Researcher: The target is the bacterial 3-deoxy-D-manno-octulosonate 8-phosphate phosphatase KdsC: MIFKKDNCKQKAQNIKAIIFDIDGVMTDGGIIYDDSGLEYKRYNVKDGQIISHLKRLGFVVAAITGRESDVVKNRCNELKLNFHKHGVKDKLVEYTNFKKEYNLEDSQIAYIGDDIIDLSILVRCGLSATPADAREYIKENVDIVTSSKGGEGVFRDIADFVLDSQNLLEKLINDSKKVDING

The starting minibinder is: NDDDFDLSDPRERRRALNKAAQAFALGIDDDEYDEDEEFTVLEVEYALERRPSKSPAYKRLKRAYKIYQ

Structure prediction before any mutation:
């Protein structure tokens, strides 16, 4: 990952919530249509796997997306996100609603976004990140540029960094290795 | 709910804690509760510490945690 600030680890230690965009972050930004107008998107299971662990550790995990589509709603419901808003024209409005609902300050929120609609949050949140394939003018406005491109584990890159910065990742890995032995 | 558990039994207190933790931390309903998805005590402590709130689910988890201790 590319750390554009020296204090990214310290910022990550304050994080209690991670908010992400869908298109270009959880996906590669491609939208596939069939003749009937059905939308298809490809998600990465690596991103999904860590969300349950984050929630069990008390993190709030949320999505704010400018598009309204059933495939995105289905994915958010499958992931059982704490908060997800769709068809959002001004993401800052829903970000403000999120902070109020969860009683969180900017310094406690990580946001992962890839495009202009995300800038109002990226410049405010406690830890900002964008995928490797985001536009350069987005990368210039974030704390972290991930090694992964959109759809290739971007959320997972940031989740692992936050967990590691809080000394939780090694504990999660070690706990996951343990097997109870009967007898 | 708490009425389903005999809180004089330590194993029942542990089960009540797990149900309250799933409701609060994962945001799931009683119908979605999975008795095989057990929260550790440490995970409960992190959830309470990171997400203090006035919600009924938070208060129920906090109460279940106090009783478990």
């Amino acid at each position: 990952m590319i750390f554009k600030k020296d204090n990214c680890k310290q910022k990550a230690q304050n994080i209690k919530a991670i908010i992400f965009d869908i298109d270009g972050v959880m996906t590669d930004g491609g939208i596939i249509y069939d003749d009937s107008g059905l939308e298809y998107k490809r998600y990465n299971v690596k991103d999904g796997q860590i969300i349950s662990h984050l929630k069990r550790l008390g993190f709030v995990v949320a999505a704010i997306t400018g598009r309204e589509s059933d495939v995105v709603k289905n994915r958010c419901n499958e992931l059982k996100l704490n908060f997800h808003k769709h068809g959002v024209k001004d993401k800052l409005v829903e970000y403000t609603n999120f902070k109020k609902e969860y009683n969180l300050e900017d310094s406690q929120i990580a946001y992962i976004g890839d495009d202009i609609i995300d800038l109002s949050i990226l410049v405010r949140c406690g830890l900002s990140a964008t995928p490797a394939d985001a536009r350069e003018y987005i990368k210039e406005n974030v704390d972290i540029v991930t090694s992964s491109k959109g759809g290739e584990g971007v959320f997972r890159d940031i989740a692992d960094f936050v967990l590691d910065s809080q000394n939780l990742l090694e504990k999660l890995i070690n706990d996951s290795k343990k097997v109870d032995i009967n007898g | 709910n708490d009425d389903d558990f005999d809180l004089s039994d330590p194993r029942e207190r542990r089960r009540a804690l797990n149900k309250a933790a799933q409701a609060f931390a994962l945001g799931i309903d009683d119908d979605e509760y999975d008795e095989d998805e057990e929260f550790t005590v440490l995970e409960v402590e992190y959830a309470l510490e990171r997400r203090p709130s006035k919600s009924p689910a938070y208060k129920r988890l906090k109460r279940a945690y106090k009783i478990y201790q």

Modeller: All structures and binding outcomes here are computed predictions, not measurements.

Researcher: The first design is L26H/F39I. Binder Leu26 lies against target Lys55 and hydrogen-bonds to it through the backbone, while Phe39 rests on target Arg56. Does this pair make the binder less effective?

Modeller: No, it is predicted to be far more effective, and becomes the baseline. His26 hydrogen-bonds to target Lys55 and reaches Lys80, while Ile39 keeps the Arg56 contact. Binder Ala25 and Tyr46 gain contacts, and Glu32 and Glu38 lose theirs. Histidine may suit this polar patch, but neither replacement is isolated.

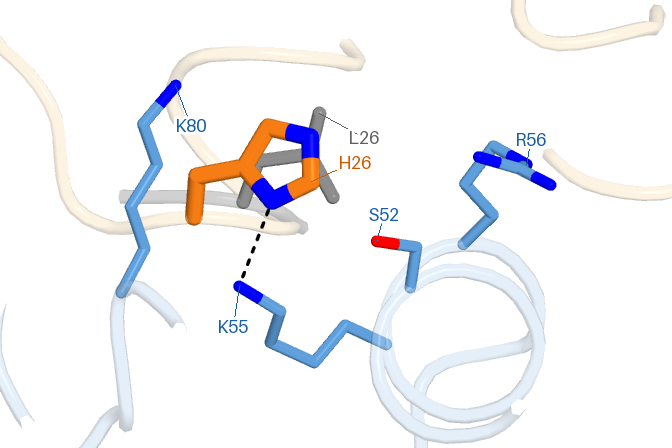
L26H beside target Lys55 and Lys80, with the old side chain gray, the new one orange and target residues blue. Here and below, any dashes link polar atoms that lie close in one sampled model; the text goes by what most predictions agree on, which may be fewer bonds.

Researcher: Binder Thr40 has no lasting contact, and Glu43 leans on target Arg56. Tell me if T40V/E43Y compromises binding.

Modeller: Yes, predicted binding is severely compromised. The binder cannot be placed reliably, so no contacts explain why.

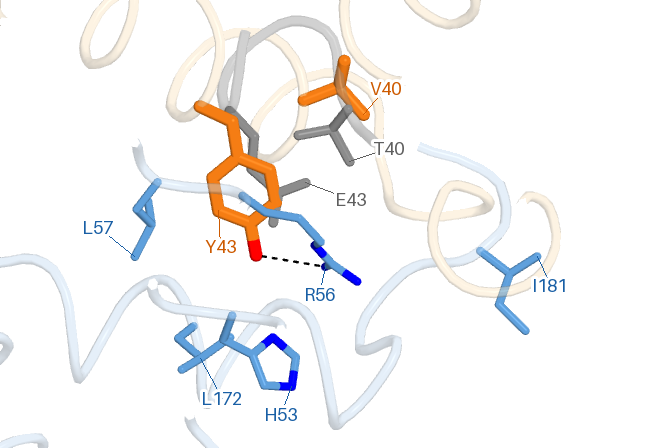
T40V/E43Y with target His53, Arg56 and Leu57.

Researcher: Binder Glu37 forms a salt bridge with target Arg56, and Tyr46 covers target Leu57 and Leu168 while hydrogen-bonding to Lys171. Is E37D/Y46W tighter or looser than the baseline?

Modeller: Much looser in the prediction, with no dependable arrangement. Aspartate may be too short for the bridge, or tryptophan too bulky for the leucine patch.

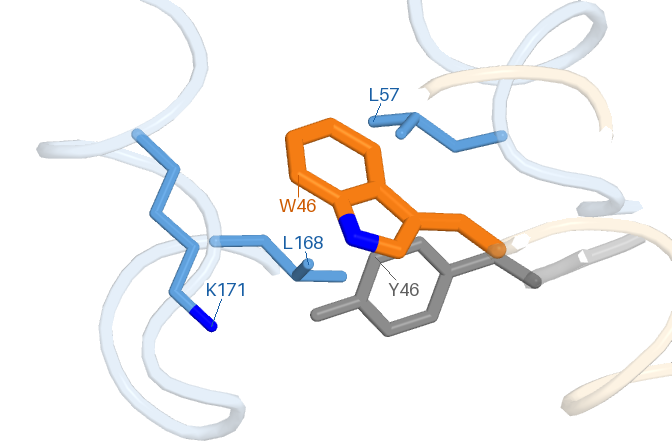
Y46W with target Leu57, Leu168 and Lys171.

Researcher: Next is E43D/R50L. Glu43 touches target Arg56. Arg50 lies along target Lys16, Gly58 and Phe59, hydrogen-bonding to Lys16, Gln166 and the Leu57 backbone. Is binding impaired?

Modeller: Yes, modelled binding is impaired. Leu50 keeps the packing and its backbone bond to Lys16 but loses the other two bonds. Asp43 touches target Leu57 and pairs with Lys171, close to the like-charged Asp175. The lost bonds or that repulsion could be responsible.

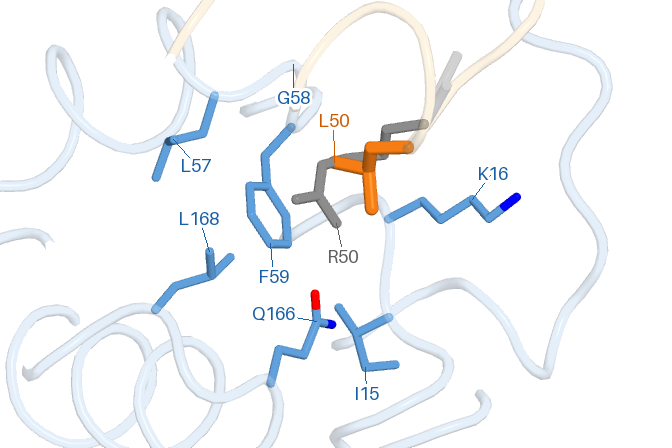
R50L with target Lys16, Leu57 and Gln166.

Researcher: Binder Ala25 contacts target Lys55 and Asn82, His26 target Lys55 and Lys80, and Glu43 target Arg56; Glu38 has no regular partner. Does A25L/H26F/E38I/E43D leave affinity intact?

Modeller: No, predicted affinity drops sharply, and the binder's position becomes uncertain. Larger nonpolar groups may fit poorly beside Lys55, though four replacements obscure the cause.

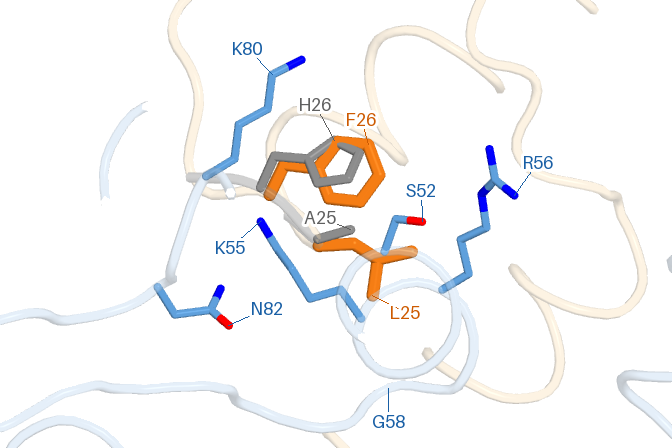
A25L/H26F with target Lys55, Lys80 and Asn82.

Researcher: In the baseline, Ile39 touches target Arg56; Tyr46 meets target Leu57, Leu168 and Lys171; Ala47 grazes target residues 56–58; and Arg51 contacts target Val60 and the Gly58 backbone. Is I39F/Y46M/A47I/R51L better, worse or a tie?

Modeller: A predicted tie, so the baseline stays. Phe39 holds Arg56, Met46 keeps only Leu57, Ile47 remains marginal, and Leu51 meets Gly58 and Val60 without arginine's hydrogen bond. The binder shifts, and new contacts from its Phe24, Glu37 and Glu38 may offset the losses.

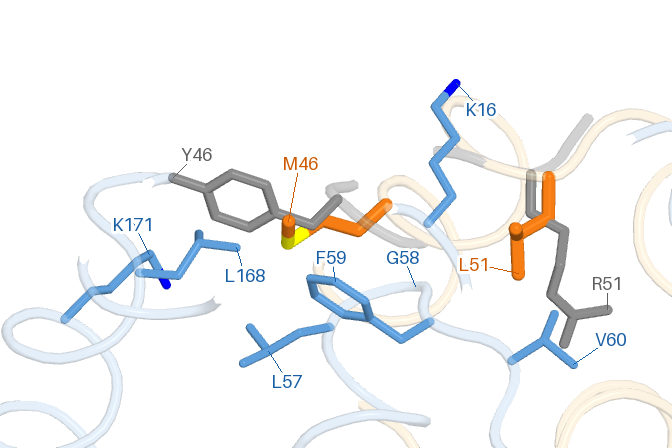
Y46M/R51L with target Leu57, Gly58, Val60 and Leu168.

Researcher: Now take E38W/L42D/E43Y/Y46I. Glu38 and Leu42 lack stable contacts, Glu43 touches target Arg56, and Tyr46 meets target Leu57, Leu168 and Lys171. Is the binder rendered less effective?

Modeller: No, it is expected to bind more effectively, and becomes the baseline. Tyr43 spans target Arg56, Leu57 and Lys171 and hydrogen-bonds to Asp175. Asp42 forms a salt bridge with Lys171 despite nearby Asp175, Ile46 retains Leu57, and Trp38 finds no steady partner. E43Y fares badly alongside T40V with Tyr46 present, so shrinking position 46 may make room for its ring, although no design isolates this.

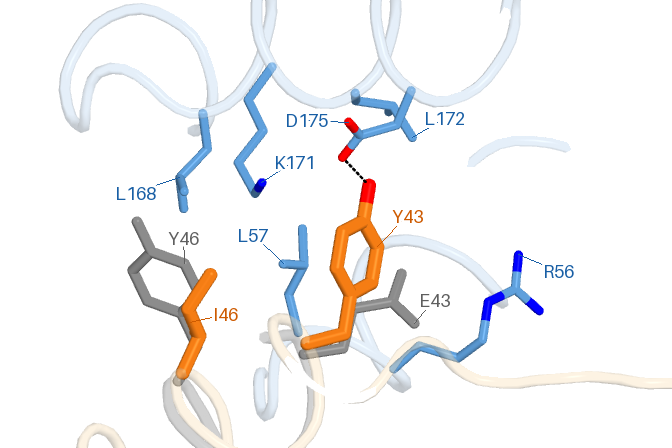
E43Y/Y46I with target Arg56, Leu57, Lys171 and Asp175.

Researcher: G27K/E37M/D42N/Y43F replaces that same Asp42 and Tyr43, plus Gly27, which brushes target Asn82, and Glu37, which pairs with target Arg56. Tell me if it compromises binding.

Modeller: Yes, computed binding suffers greatly, and no reliable complex emerges. The chemistry for both salt bridges and tyrosine's hydrogen bond is gone, and the added lysine may be unwelcome near a positive surface.

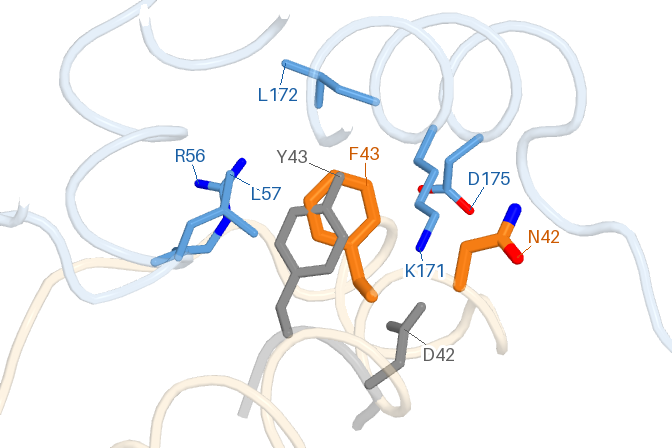
D42N/Y43F with target Arg56, Lys171 and Asp175.

Researcher: Binder Phe24 skims target Asn82, while Arg50 ties together target Lys16, residues 57–59 and Gln166. Is F24Y/R50A tighter or looser than the baseline?

Modeller: Far looser, as modelled. Tyr24 still only skims Asn82, Ala50 hardly reaches Lys16, and binder Tyr43 loses its bond to target Asp175. Removing arginine's packing and hydrogen bonds is the likelier cause.

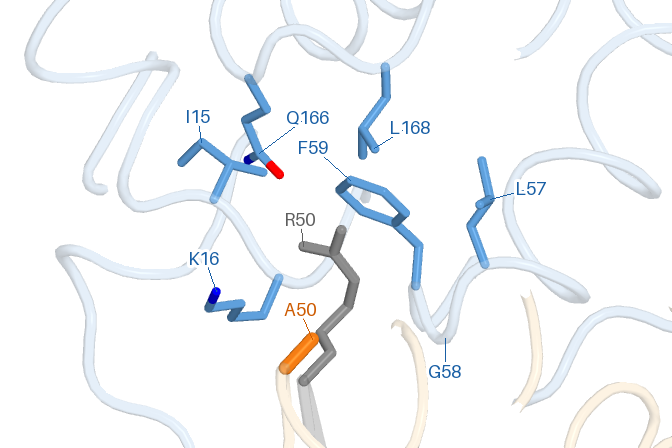
R50A with target Lys16, Phe59 and Gln166.

Researcher: Binder His26 hydrogen-bonds to target Lys55 and touches Lys80; binder Arg51 bonds to the target's Gly58 backbone and touches Val60. Is binding impaired by H26F/R51E?

Modeller: Yes, heavily impaired in the prediction. Phe26 moves onto target Ser52 and Arg56, Glu51 has no lasting contact, and binder Ala25 exchanges its bond to target Asn82 for one to Lys55. Losing both polar attachments probably matters, though R51L appears in a tied design.

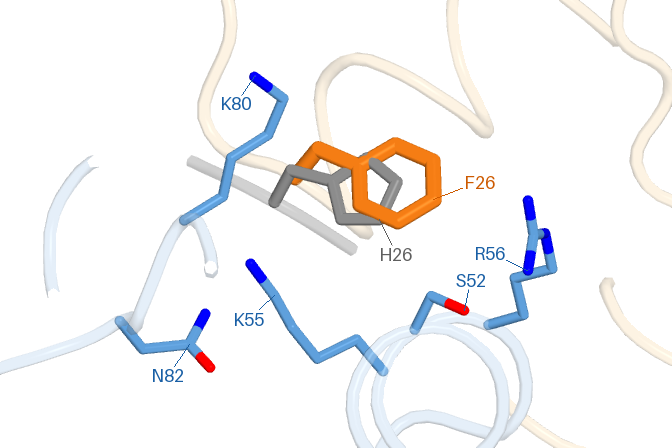
H26F with target Ser52, Lys55, Arg56 and Lys80.

Researcher: Neither binder Glu49 nor Ala57 consistently touches the target. Does E49K/A57K leave affinity unchanged?

Modeller: No, predicted affinity actually increases, making this the baseline. Neither lysine makes a steady target contact, so contacts don't explain the gain. An effect on the binder's helices or overall charge is possible.

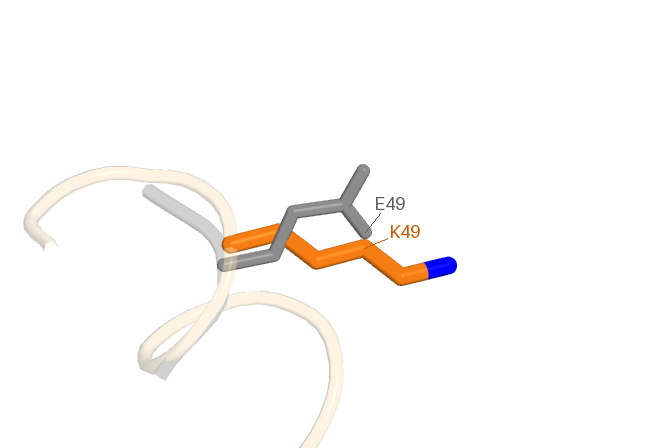
E49K, with no target residue near enough to draw.

Researcher: Binder Glu32 and Val41 graze target Lys80 and Asn182 respectively, Ile39 rests on target Arg56, and Arg50 holds its network around target Gly58. Tag E32R/I39M/V41P/R50L as better, worse or a tie.

Modeller: Worse, by prediction. Arg32 and Pro41 lack stable contacts, and Met39 stays on Arg56. Leu50 again keeps the packing but gives up the bonds to target Leu57 and Gln166, which suggests packing alone is insufficient there.

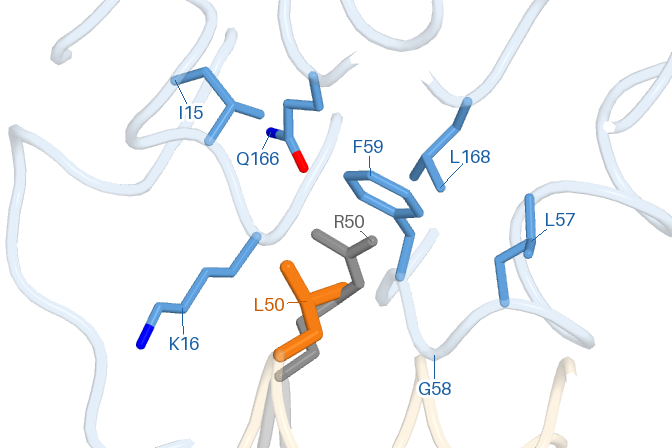
R50L with target Leu57, Gly58, Phe59 and Gln166.

Researcher: Binder Trp38 has no regular partner, Thr40 brushes target Asn182, Asp42 pairs with target Lys171, and Arg50 has the same network. Does W38S/T40W/D42K/R50W make binding less effective?

Modeller: Yes, it is predicted to be much less effective, with no trustworthy placement. Lys42 may repel Lys171, and tryptophan is unlikely to reproduce arginine's bonds.

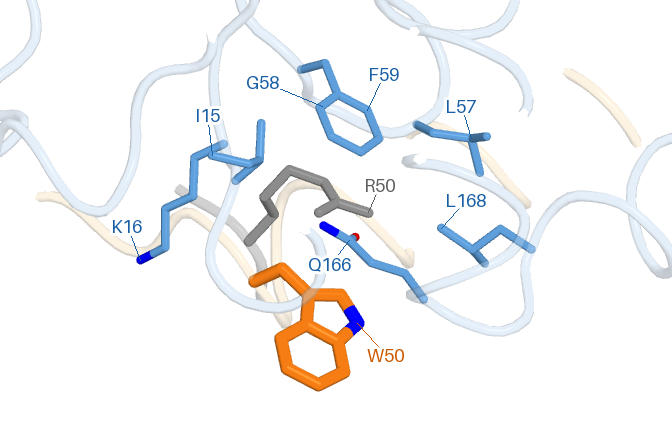
R50W laid onto the baseline's pose, near target Lys16, Phe59 and Gln166.

Researcher: Binder Glu37 pairs with target Arg56, Thr40 skims target Asn182, and Tyr43 and Arg50 have hydrogen bonds to target Asp175 and Gln166 respectively. Tell me if E37D/T40Y/Y43F/R50Y compromises binding.

Modeller: Yes, expected binding is badly compromised, and the geometry is unresolved. Several polar links may fail together. Both designs containing E37D fare poorly, but neither tests it alone.

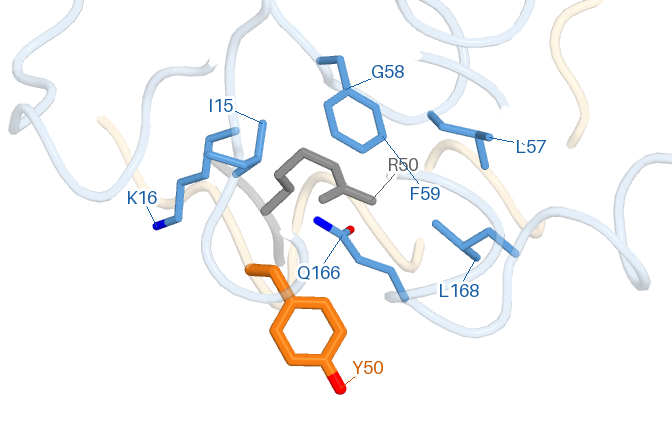
R50Y overlaid on the baseline's pose, near target Leu57, Phe59 and Gln166.

Researcher: Binder Ala25 contacts target Lys55 and Asn82, Thr40 grazes target Asn182, Asp42 pairs with target Lys171, and Tyr65 has no steady partner. Is A25L/T40S/D42S/Y65F tighter or looser than the baseline?

Modeller: Much looser, as computed. Leu25 keeps the Asn82 bond but moves to target Arg56, Ser42 scarcely reaches Lys171, and Ser40 and Phe65 make no lasting contact. Binder Arg51 also loses its bond to target Gly58. The missing salt bridge and extra bulk at position 25 are both plausible causes.

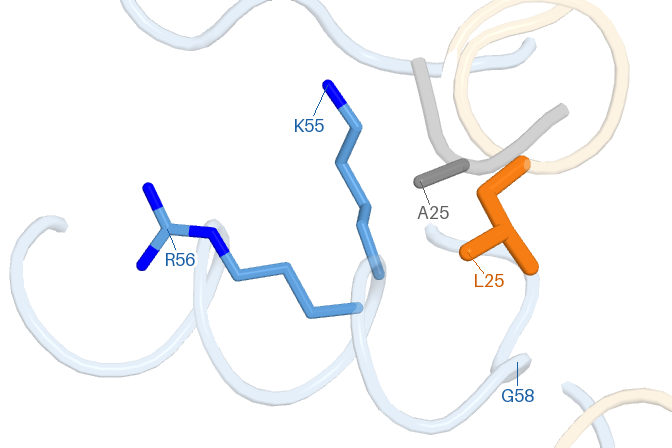
A25L with target Lys55, Arg56 and Gly58.

Researcher: Binder Ala25 sits on target Lys55, Val41 brushes target Asn182, Tyr43 reaches from target Arg56 to Asp175, and Arg50 from target Lys16 to Gln166. Does A25F/V41A/Y43N/R50M leave affinity intact?

Modeller: No, predicted affinity falls steeply, without a credible bound position. Crowding at position 25, or losing the tyrosine ring and arginine's bonds, could account for it.

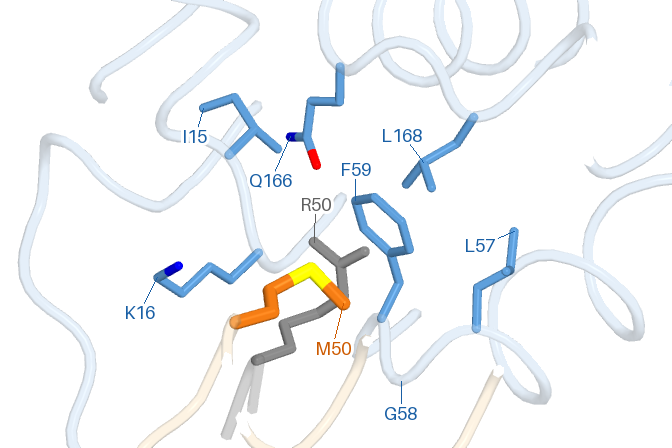
R50M with target Lys16, Gly58 and Gln166.

Researcher: Which design is best overall?

Modeller: The one carrying L26H/E38W/F39I/L42D/E43Y/Y46I/E49K/A57K, which has a confidently modelled interface and is predicted to bind far better than the start: NDDDFDLSDPRERRRALNKAAQAFAHGIDDDEYDEDEWITVDYVEIALKRRPSKSPKYKRLKRAYKIYQ

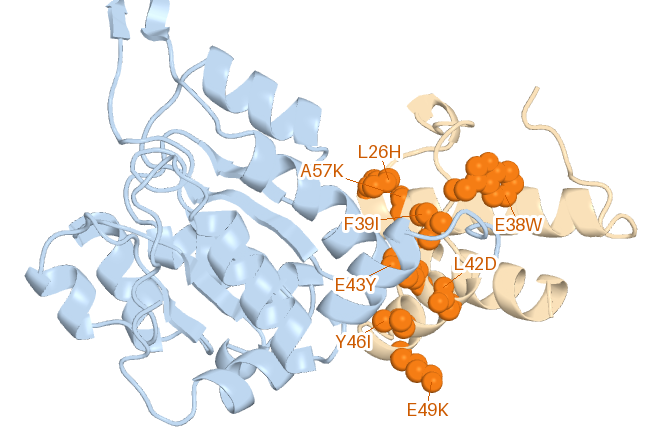
The final complex, with the target pale blue, the binder pale orange and side chains that differ from the start as orange spheres.

Researcher: What does this target want from a binder?

Modeller: The predictions favor side chains that both pack and make polar bonds, though every design changes several residues, so individual roles are inferred. The best-supported is binder Arg50, lying on target Lys16, Gly58 and Phe59 and bonding to Gln166 and the Leu57 backbone. Every design that replaces it does worse.

Around target Lys55, Lys80 and Asn82, they favor a small Ala25 and a hydrogen-bonding His26. The binder's acidic Glu37 and Asp42 complement target Arg56 and Lys171. Its Tyr43 reaches from target Arg56 to Asp175, preferably beside a smaller hydrophobic residue such as Ile46 on target Leu57. Binder Ile39 on target Arg56 and Arg51 on target Gly58 and Val60 complete the interface, and appear more open to change.

The predictions argue against bulk at binder position 25, phenylalanine at 26, large rings at both 43 and 46, shortening or removing the acid at 37, removing it at 42, and trading the hydrogen bonds of Tyr43 or Arg50 for packing alone.